Side-chain swaps in a minibinder against HypA

The target is HypA from Actinomycetes, a nickel metallochaperone involved in hydrogenase maturation. Its site combines strands bearing hydrophobic side chains and arginines with neighboring loops.

Target sequence: MNVEEDLLSVPPEDGYVDGNAVAGAMSLALGRDATTIVLECAECGDRHRVAETRVYLRCPGMVVRCPACSACEVLLVDRPRRLQLTLMSIRTLGLP

Starting design, a helical minibinder of 84 residues: SKSLEELLAELRAVARRLGSSNSRYIYLQFKKVVEKGEGAESRTLRDLRFYHEVVAAFDPSDYSADERRFLEIMKELVEKAERR

The predicted pose of the binder on its target:
Amino acid sequence: MNVEEDLLSVPPEDGYVDGNAVAGAMSLALGRDATTIVLECAECGDRHRVAETRVYLRCPGMVVRCPACSACEVLLVDRPRRLQLTLMSIRTLGLP
Amino acid sequence: SKSLEELLAELRAVARRLGSSNSRYIYLQFKKVVEKGEGAESRTLRDLRFYHEVVAAFDPSDYSADERRFLEIMKELVEKAERR
Repeated sequence: MNVEEDLLSVPPEDGYVDGNAVAGAMSLALGRDATTIVLECAECGDRHRVAETRVYLRCPGMVVRCPACSACEVLLVDRPRRLQLTLMSIRTLGLP
Repeated sequence: SKSLEELLAELRAVARRLGSSNSRYIYLQFKKVVEKGEGAESRTLRDLRFYHEVVAAFDPSDYSADERRFLEIMKELVEKAERR
């Protein structure tokens, strides 16, 4: 595999940001402070705060993934007239 | 009718033009599915299908030409991989 393909084959360690990147949009969508939300992954059972998630930006939307198993937990699509939060591989979403 | 390899190559080219972490990660997930011979039973493919369905429900005018092309290729990849 050439170097260019290697860069596309494996996400770099800095290819994601932490869950604070989506906290504002999630807070707006849910009407409360999203930074205190605890997510339980439906695939592996790991419980983590939004800030601990791995967020992949753009194309289109933002994908929030479990820090333990990389399951797609939340898809956020933020457009000028529509903000949509879709729950995917989430067993529970704990609101304080 | 394009092969899975041809579709992957096109997806890679569009992902490179988009330059986003999400498009790169999605390409890598499809590459993994194809290389492992996974089909309709794949959790990865199911998640990619669901992602596509959610995003594709938005008005196409919300997306750039490259984003629309990326979504078109994703649809073809999902459908073709699920049928093997």

All structures and effects described here are model predictions, untested by experiment. Each candidate is made from the current lead, initially the starting design, and compared with it.

1. The first candidate has tryptophan in place of Arg43 in helix 3 and aspartate in place of Leu71 in helix 4. Arg43 forms a salt bridge with target Glu43, while Leu71 rests on target Pro60. The modelled interaction gets much weaker, and both swaps are dropped. No reliable arrangement of the complex emerges; the lost charge pair, a carboxylate against proline, or both could be responsible.

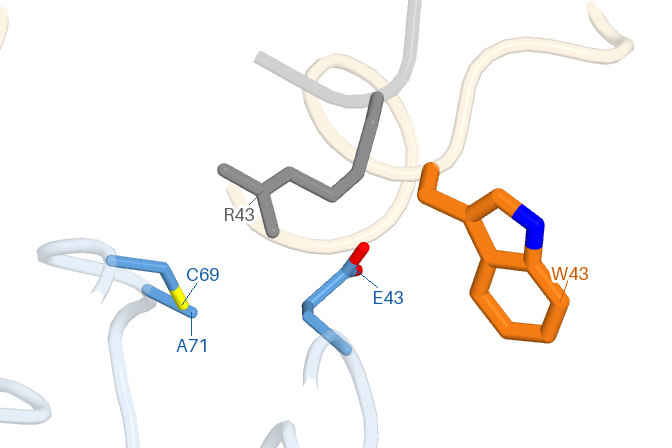
Tryptophan in place of Arg43 near target Glu43, with the old side chain gray, the new one orange and target residues blue. Dashes in these pictures mark polar contacts in a single prediction; the discussion ignores those that don't recur across predictions.

2. Arginine goes in place of Lys31, a helix 2 residue with no lasting target contact. Predicted binding is essentially unchanged, so the current lead stays. Binder Tyr25 picks up target Pro12, but the arginine finds no steady partner, which probably explains the indifference.

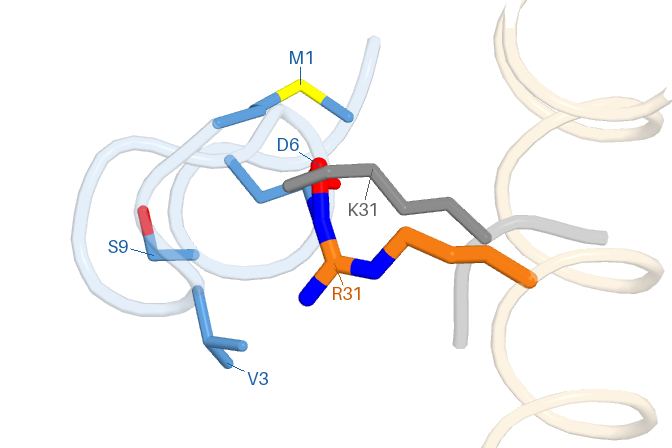
Arginine in place of Lys31, with target Val3, Asp6 and Ser9.

3. Next comes arginine in place of Tyr63, a loop residue lying against target Pro60. This candidate is predicted to bind far more weakly and is set aside. Its placement is uncertain, but repulsion from nearby target Arg79 is a plausible cause.

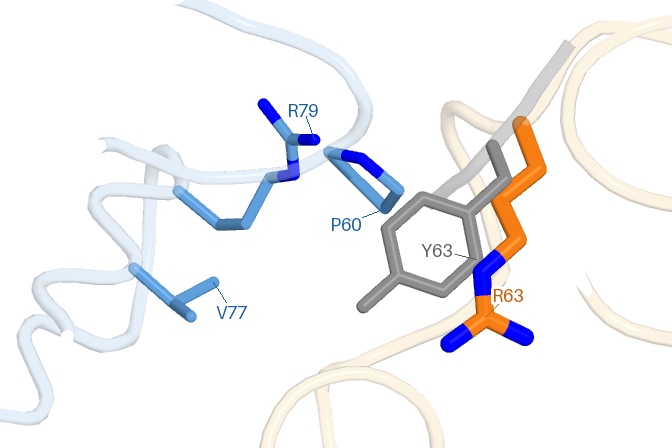
Arginine in place of Tyr63, overlaid on the earlier pose beside target Pro60 and Arg79.

4. Helix 3 receives serine in place of Asp47 and leucine in place of Phe50. Asp47 only grazes target Cys72, Met88 and Ser89, whereas Phe50 sits on target Thr86 and Met88. The pair is predicted to diminish binding and is not kept. Leucine may cover the surface less well than an aromatic ring, though there is no dependable structure and neither swap is tested alone.

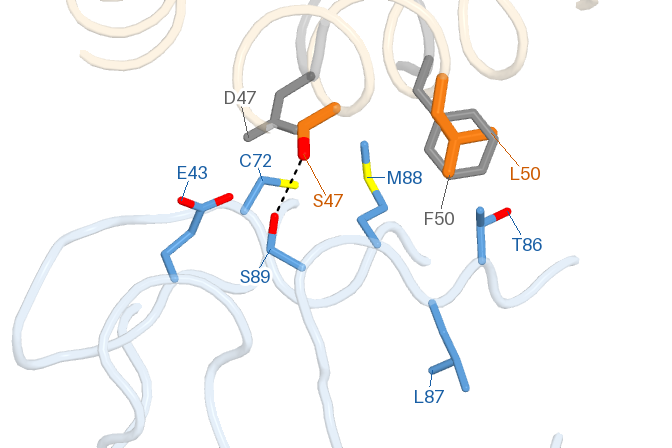
Serine in place of Asp47 and leucine in place of Phe50, with target Cys72, Thr86, Met88 and Ser89.

5. Aspartate stands in place of Gln29, which makes no consistent target contact from helix 2. The swap is predicted to be harmless but no real help, and the current lead is retained. Asp29 forms a salt bridge with target Arg65, and hydrogen bonds appear elsewhere, but binder Tyr25 loses its packing against that arginine. Gains and losses may cancel.

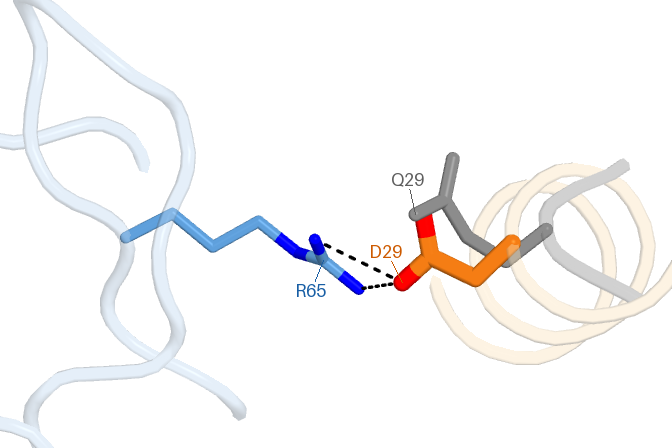
Aspartate in place of Gln29, with target Arg65.

6. This candidate combines proline in place of Asp47, which skims target Cys72, Met88 and Ser89, with arginine in place of Tyr63, which touches target Pro60. The modelled interaction gets weaker, and neither swap is adopted. No clear binding mode results. Proline can disrupt a helix, but the arginine is already unfavorable alone, so the proline cannot be assigned the blame.

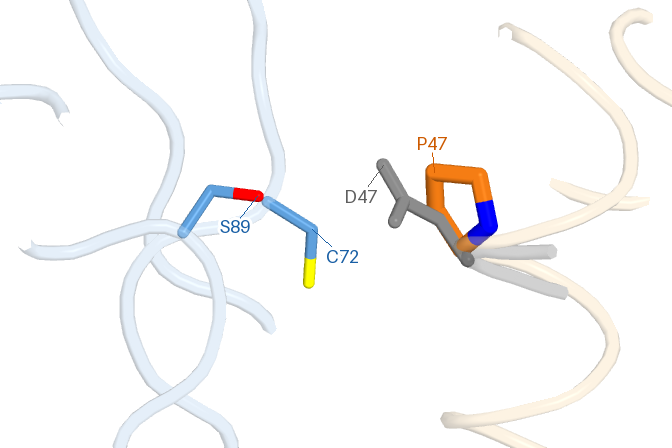
Proline in place of Asp47, overlaid on the earlier pose beside target Cys72 and Ser89.

7. In helix 2, tryptophan goes in place of Ser21, which nestles against target Gly15 and hydrogen-bonds to the backbones of target Gly15 and Leu57. Predicted binding falls sharply, so serine stays. The model cannot settle on a complex, probably because a bulky indole does not fit where a small hydroxyl approaches the target's main chain.

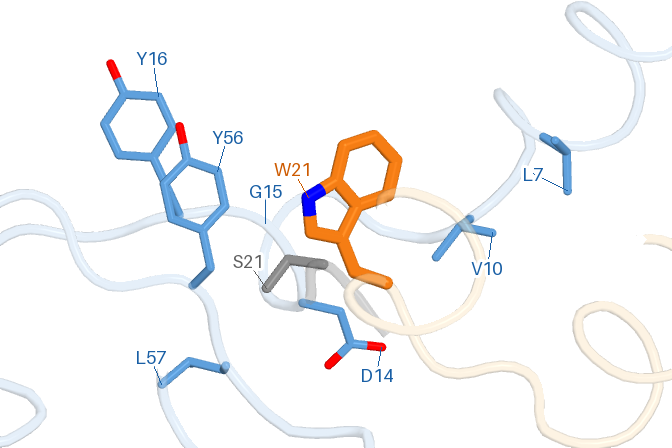
Tryptophan in place of Ser21, with target Gly15, Tyr56 and Leu57.

8. Glutamate is put in place of Phe58, a loop residue whose ring contacts target Val77, Arg79, Arg82 and Gln84. The swap is predicted to be harmful and is discarded, with no trustworthy picture of its contacts. Although the arginines might seem to invite an acid, their long side chains also offer packing surface, which an aromatic ring may use better.

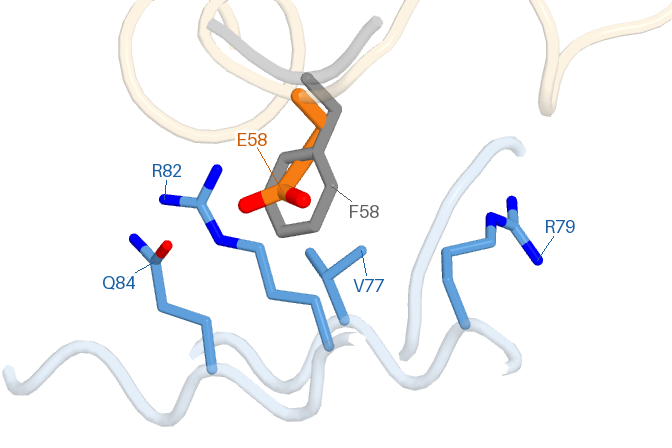
Glutamate in place of Phe58, overlaid on the earlier pose among target Val77, Arg79, Arg82 and Gln84.

9. At the end of helix 3, lysine goes in place of Ala57, which just brushes target Arg82. The candidate is predicted to bind more weakly, and alanine remains. Its docking is unresolved, but a positive charge approaching this arginine-rich patch could be unfavorable.

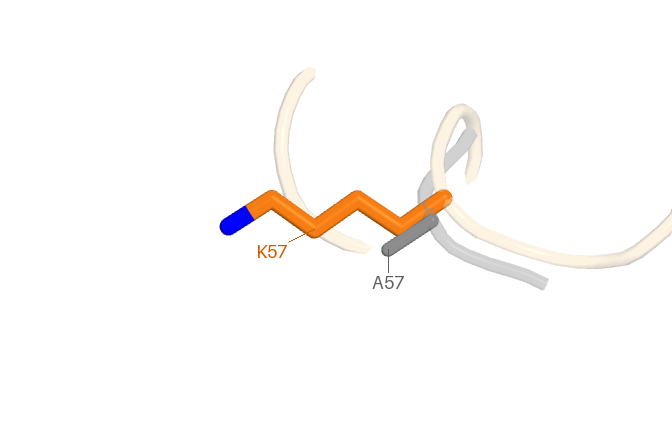
Lysine in place of Ala57, with no target residue near enough to be drawn.

10. Serine in place of Tyr51 accompanies leucine in place of Tyr63. Both tyrosines touch target Pro60; Tyr51, in helix 3, also meets target Val63 and Leu75 and hydrogen-bonds to the backbones of target Cys59 and Pro60. The modelled interaction gets far weaker, and the pair is rejected. No well-defined complex forms in the model. Removing the large Tyr51 ring could leave a hollow, although its share of the loss is not isolated.

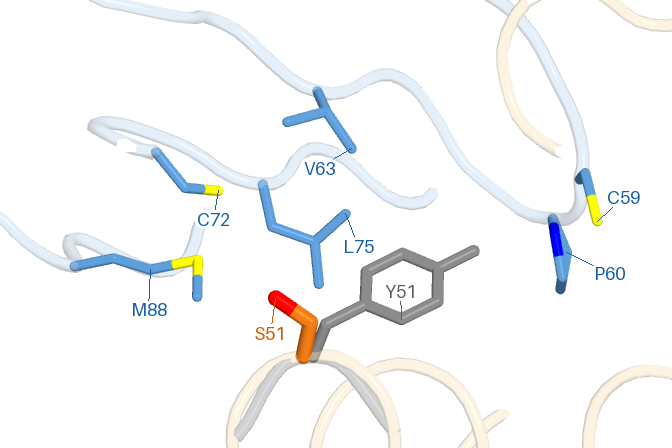
Serine in place of Tyr51, overlaid on the earlier pose beside target Cys59, Pro60, Val63 and Leu75.

11. Helix 1 takes tyrosine in place of Arg16, which has no steady partner on the target. The swap is predicted to boost binding, and this candidate becomes the current lead. Tyr16 leans on target Leu7, plausibly adding hydrophobic contact. Shifts elsewhere may also matter: binder Asn22 and Gln29 gain hydrogen bonds to the target's Pro60 backbone and Arg65, respectively, while binder Tyr51 loses its bond to target Cys59.

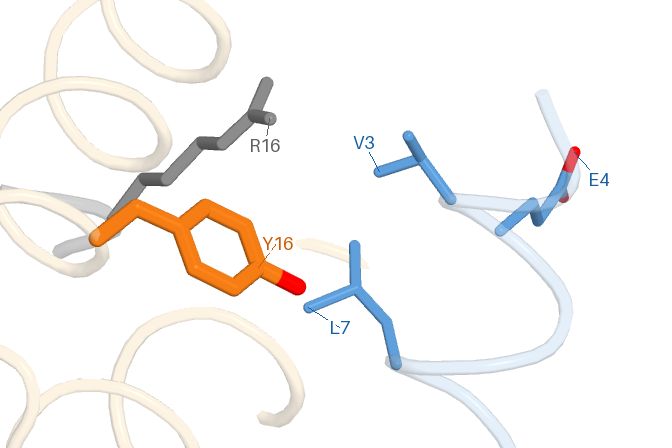
Tyrosine in place of Arg16, with target Val3, Glu4 and Leu7.

12. Lysine goes in place of Tyr25, which lies against target Tyr56 and Arg65 from helix 2. The modelled interaction gets stronger, so Lys25 joins Tyr16 in the current lead. Lysine keeps both packing contacts and adds a salt bridge to target Asp14. Its hydrocarbon stem seems to substitute for the ring while its charged tip reaches a new partner.

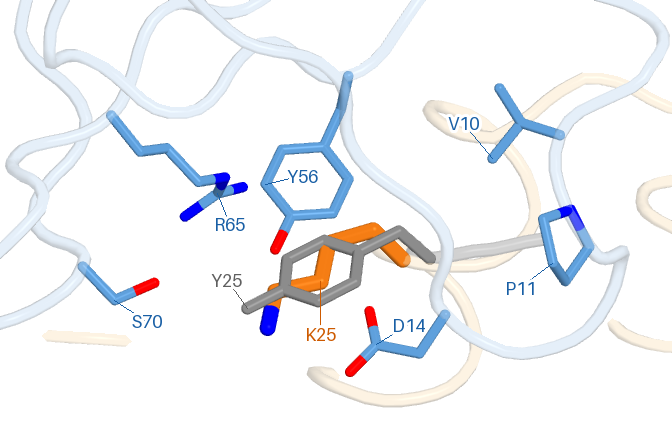
Lysine in place of Tyr25, with target Asp14, Tyr56 and Arg65.

13. Aspartate in place of Gln29 now comes together with arginine in place of Lys31. Gln29 hydrogen-bonds to target Arg65, while Lys31 has no regular contact. The candidate is predicted to bind much more tightly, and both swaps enter the current lead. Asp29 forms a salt bridge with target Arg65, Arg31 remains unengaged, and binder Ser20 and Asp47 gain hydrogen bonds to the target backbone. Each swap alone was neutral in the starting design, so neither earns sole credit. One possibility is that the acid now offsets the like charges of binder Lys25 and target Arg65, which lie close together.

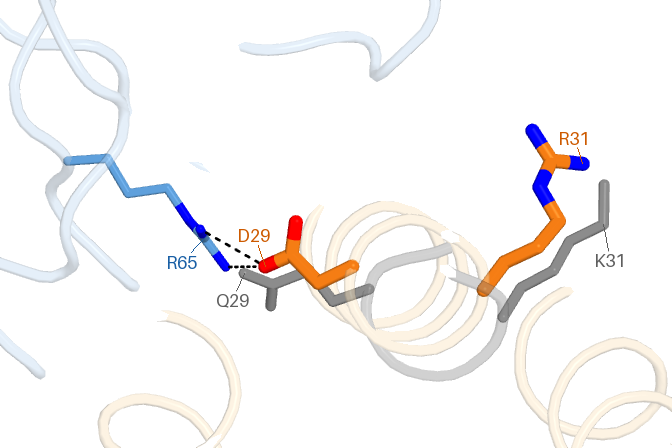
Aspartate in place of Gln29 and arginine in place of Lys31, with target Arg65.

14. Isoleucine goes in place of Asn22 in helix 2. The asparagine touches target Tyr56, pairs backbone to backbone with target Leu57 and hydrogen-bonds to the backbone of target Pro60. The swap is predicted to be very harmful and is dropped. Isoleucine keeps the Leu57 pairing and adds packing on target Leu57, Arg58 and Val63, but the Pro60 bond disappears, as does binder Ser20's bond to target Cys59. Extra hydrophobic contact apparently cannot replace a precise polar fit.

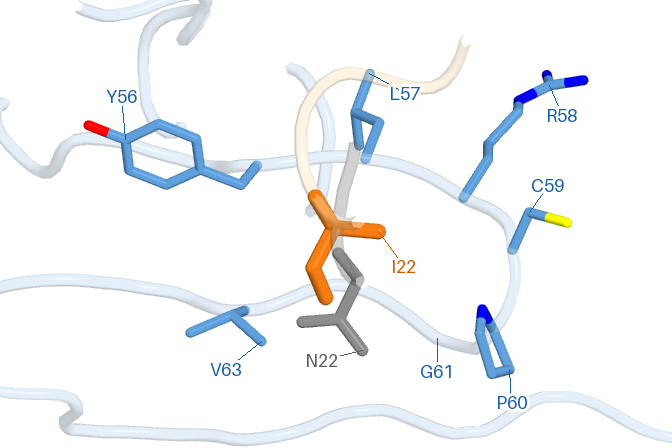
Isoleucine in place of Asn22, with target Tyr56, Leu57, Arg58, Pro60 and Val63.

15. Isoleucine in place of Asn22 is paired with methionine in place of Phe58. The asparagine engages target Tyr56, Leu57 and Pro60, and the phenylalanine covers target Val77, Arg79, Arg82 and Gln84. Much weaker binding is predicted, leaving the current lead unchanged. The new contacts cannot be read reliably. Isoleucine alone suffices for a large loss, so methionine's effect is unknown.

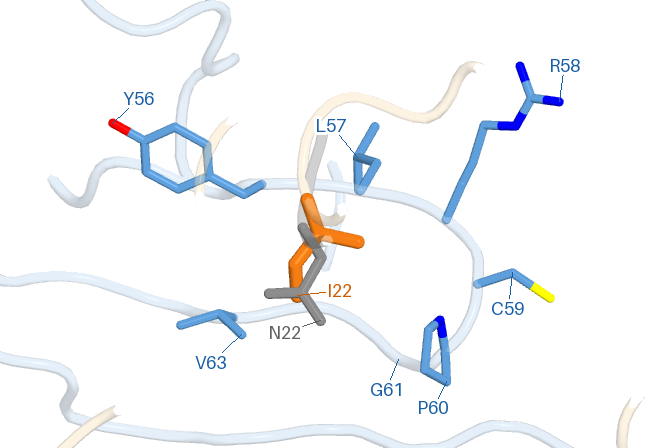
Isoleucine in place of Asn22, beside the target stretch from Tyr56 to Gly61.

16. Leucine stands in place of Ile26, a helix 2 residue in glancing contact with target Arg65. The modelled interaction holds steady, and the swap is not carried forward. Leucine touches that arginine just as lightly, suggesting that side-chain branching matters little at this marginal position.

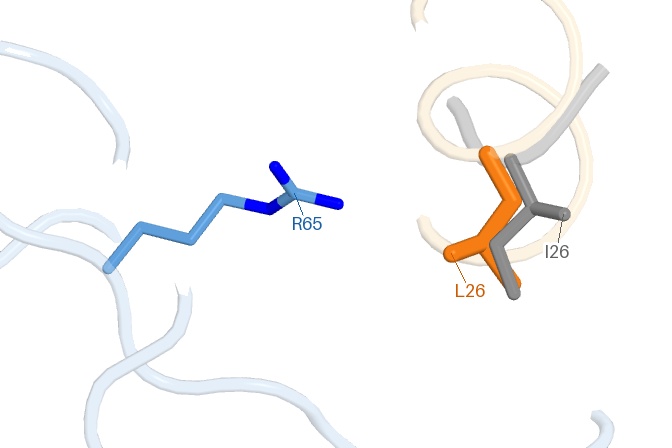
Leucine in place of Ile26, with target Arg65.

17. This candidate has threonine in place of Ser21 and glutamine in place of Asn22. Between them, the original residues contact target Gly15 and Tyr56 and hydrogen-bond to the backbones of target Leu57 and Pro60. The pair is predicted to diminish binding greatly and is rejected. The Leu57 bonds survive, but Thr21 loses serine's packing, Gln22 misses the Pro60 bond, and binder Lys25 parts from target Asp14. Even conservative enlargements seem to upset this fit, though the two effects cannot be separated.

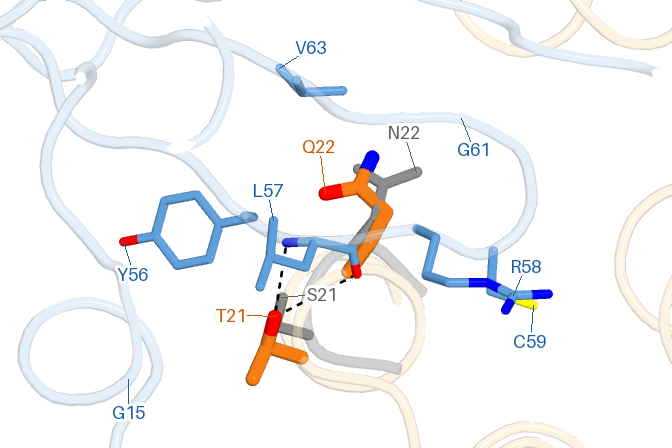
Threonine in place of Ser21 and glutamine in place of Asn22, with target Gly15, Tyr56, Leu57 and Arg58.

18. In helix 4, methionine goes in place of Phe70, which rests against target Pro60. The swap is predicted to be harmless, without an advantage that would displace the current lead. Methionine makes the same contact, so a flexible hydrophobic chain appears to serve as well as a ring.

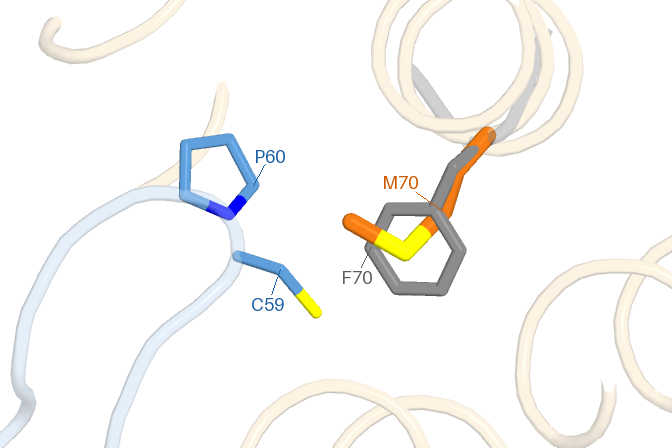
Methionine in place of Phe70, with target Cys59 and Pro60.

19. Aspartate is put in place of Tyr63, the loop residue touching target Pro60. Predicted binding stays about level, and tyrosine is retained. Asp63 gives up the proline for a salt bridge with target Arg79, while binder Val55 and Glu67 also leave that proline and binder Lys25 loses target Asp14. The new charge pair may balance these losses, consistent with arginine faring poorly at the same position.

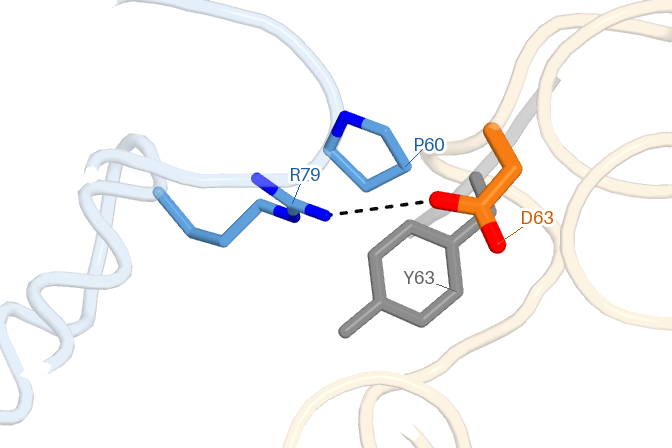
Aspartate in place of Tyr63, with target Pro60 and Arg79.

The best design overall is candidate 13, predicted to bind far more tightly than the start. It carries tyrosine in place of Arg16, lysine in place of Tyr25, aspartate in place of Gln29 and arginine in place of Lys31.

Final sequence: SKSLEELLAELRAVAYRLGSSNSRKIYLDFRKVVEKGEGAESRTLRDLRFYHEVVAAFDPSDYSADERRFLEIMKELVEKAERR

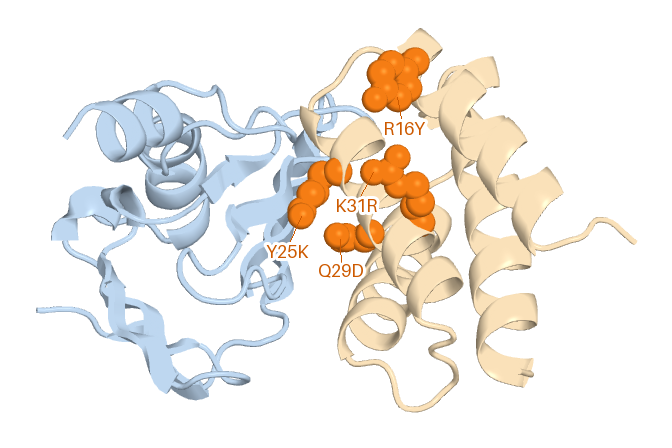
The whole final complex, with the target pale blue, the binder pale orange and side chains that differ from the start as orange spheres.

The predictions favor a binder that surrounds target Pro60 and covers the adjoining strands with hydrophobic side chains. Binder Tyr51, Val55, Tyr63, Phe70 and Leu71 gather around the proline, Phe50 and Val54 lie over target Thr86, and Phe58 fits among target Val77, Arg79, Arg82 and Gln84. Methionine is tolerated at binder position 70, and aspartate at 63. Along the target backbone from Leu57 to Pro60, the preference is for the binder's compact hydrogen-bonding residues Ser20, Ser21 and Asn22.

The favored charges are binder Lys25 facing target Asp14 and binder Asp29 facing target Arg65, although Asp29 accompanies a predicted gain only alongside the other retained swaps. Tyrosine is preferred to arginine at binder position 16, but its contact with target Leu7 is not a steady feature of the final interface. The predictions argue against enlarging binder residues 21 and 22, placing positive charge at 57 or 63, and trading the Phe58 ring for an acid. More tentatively, since they were changed only in pairs, binder Arg43, Phe50, Tyr51 and Leu71 are best preserved.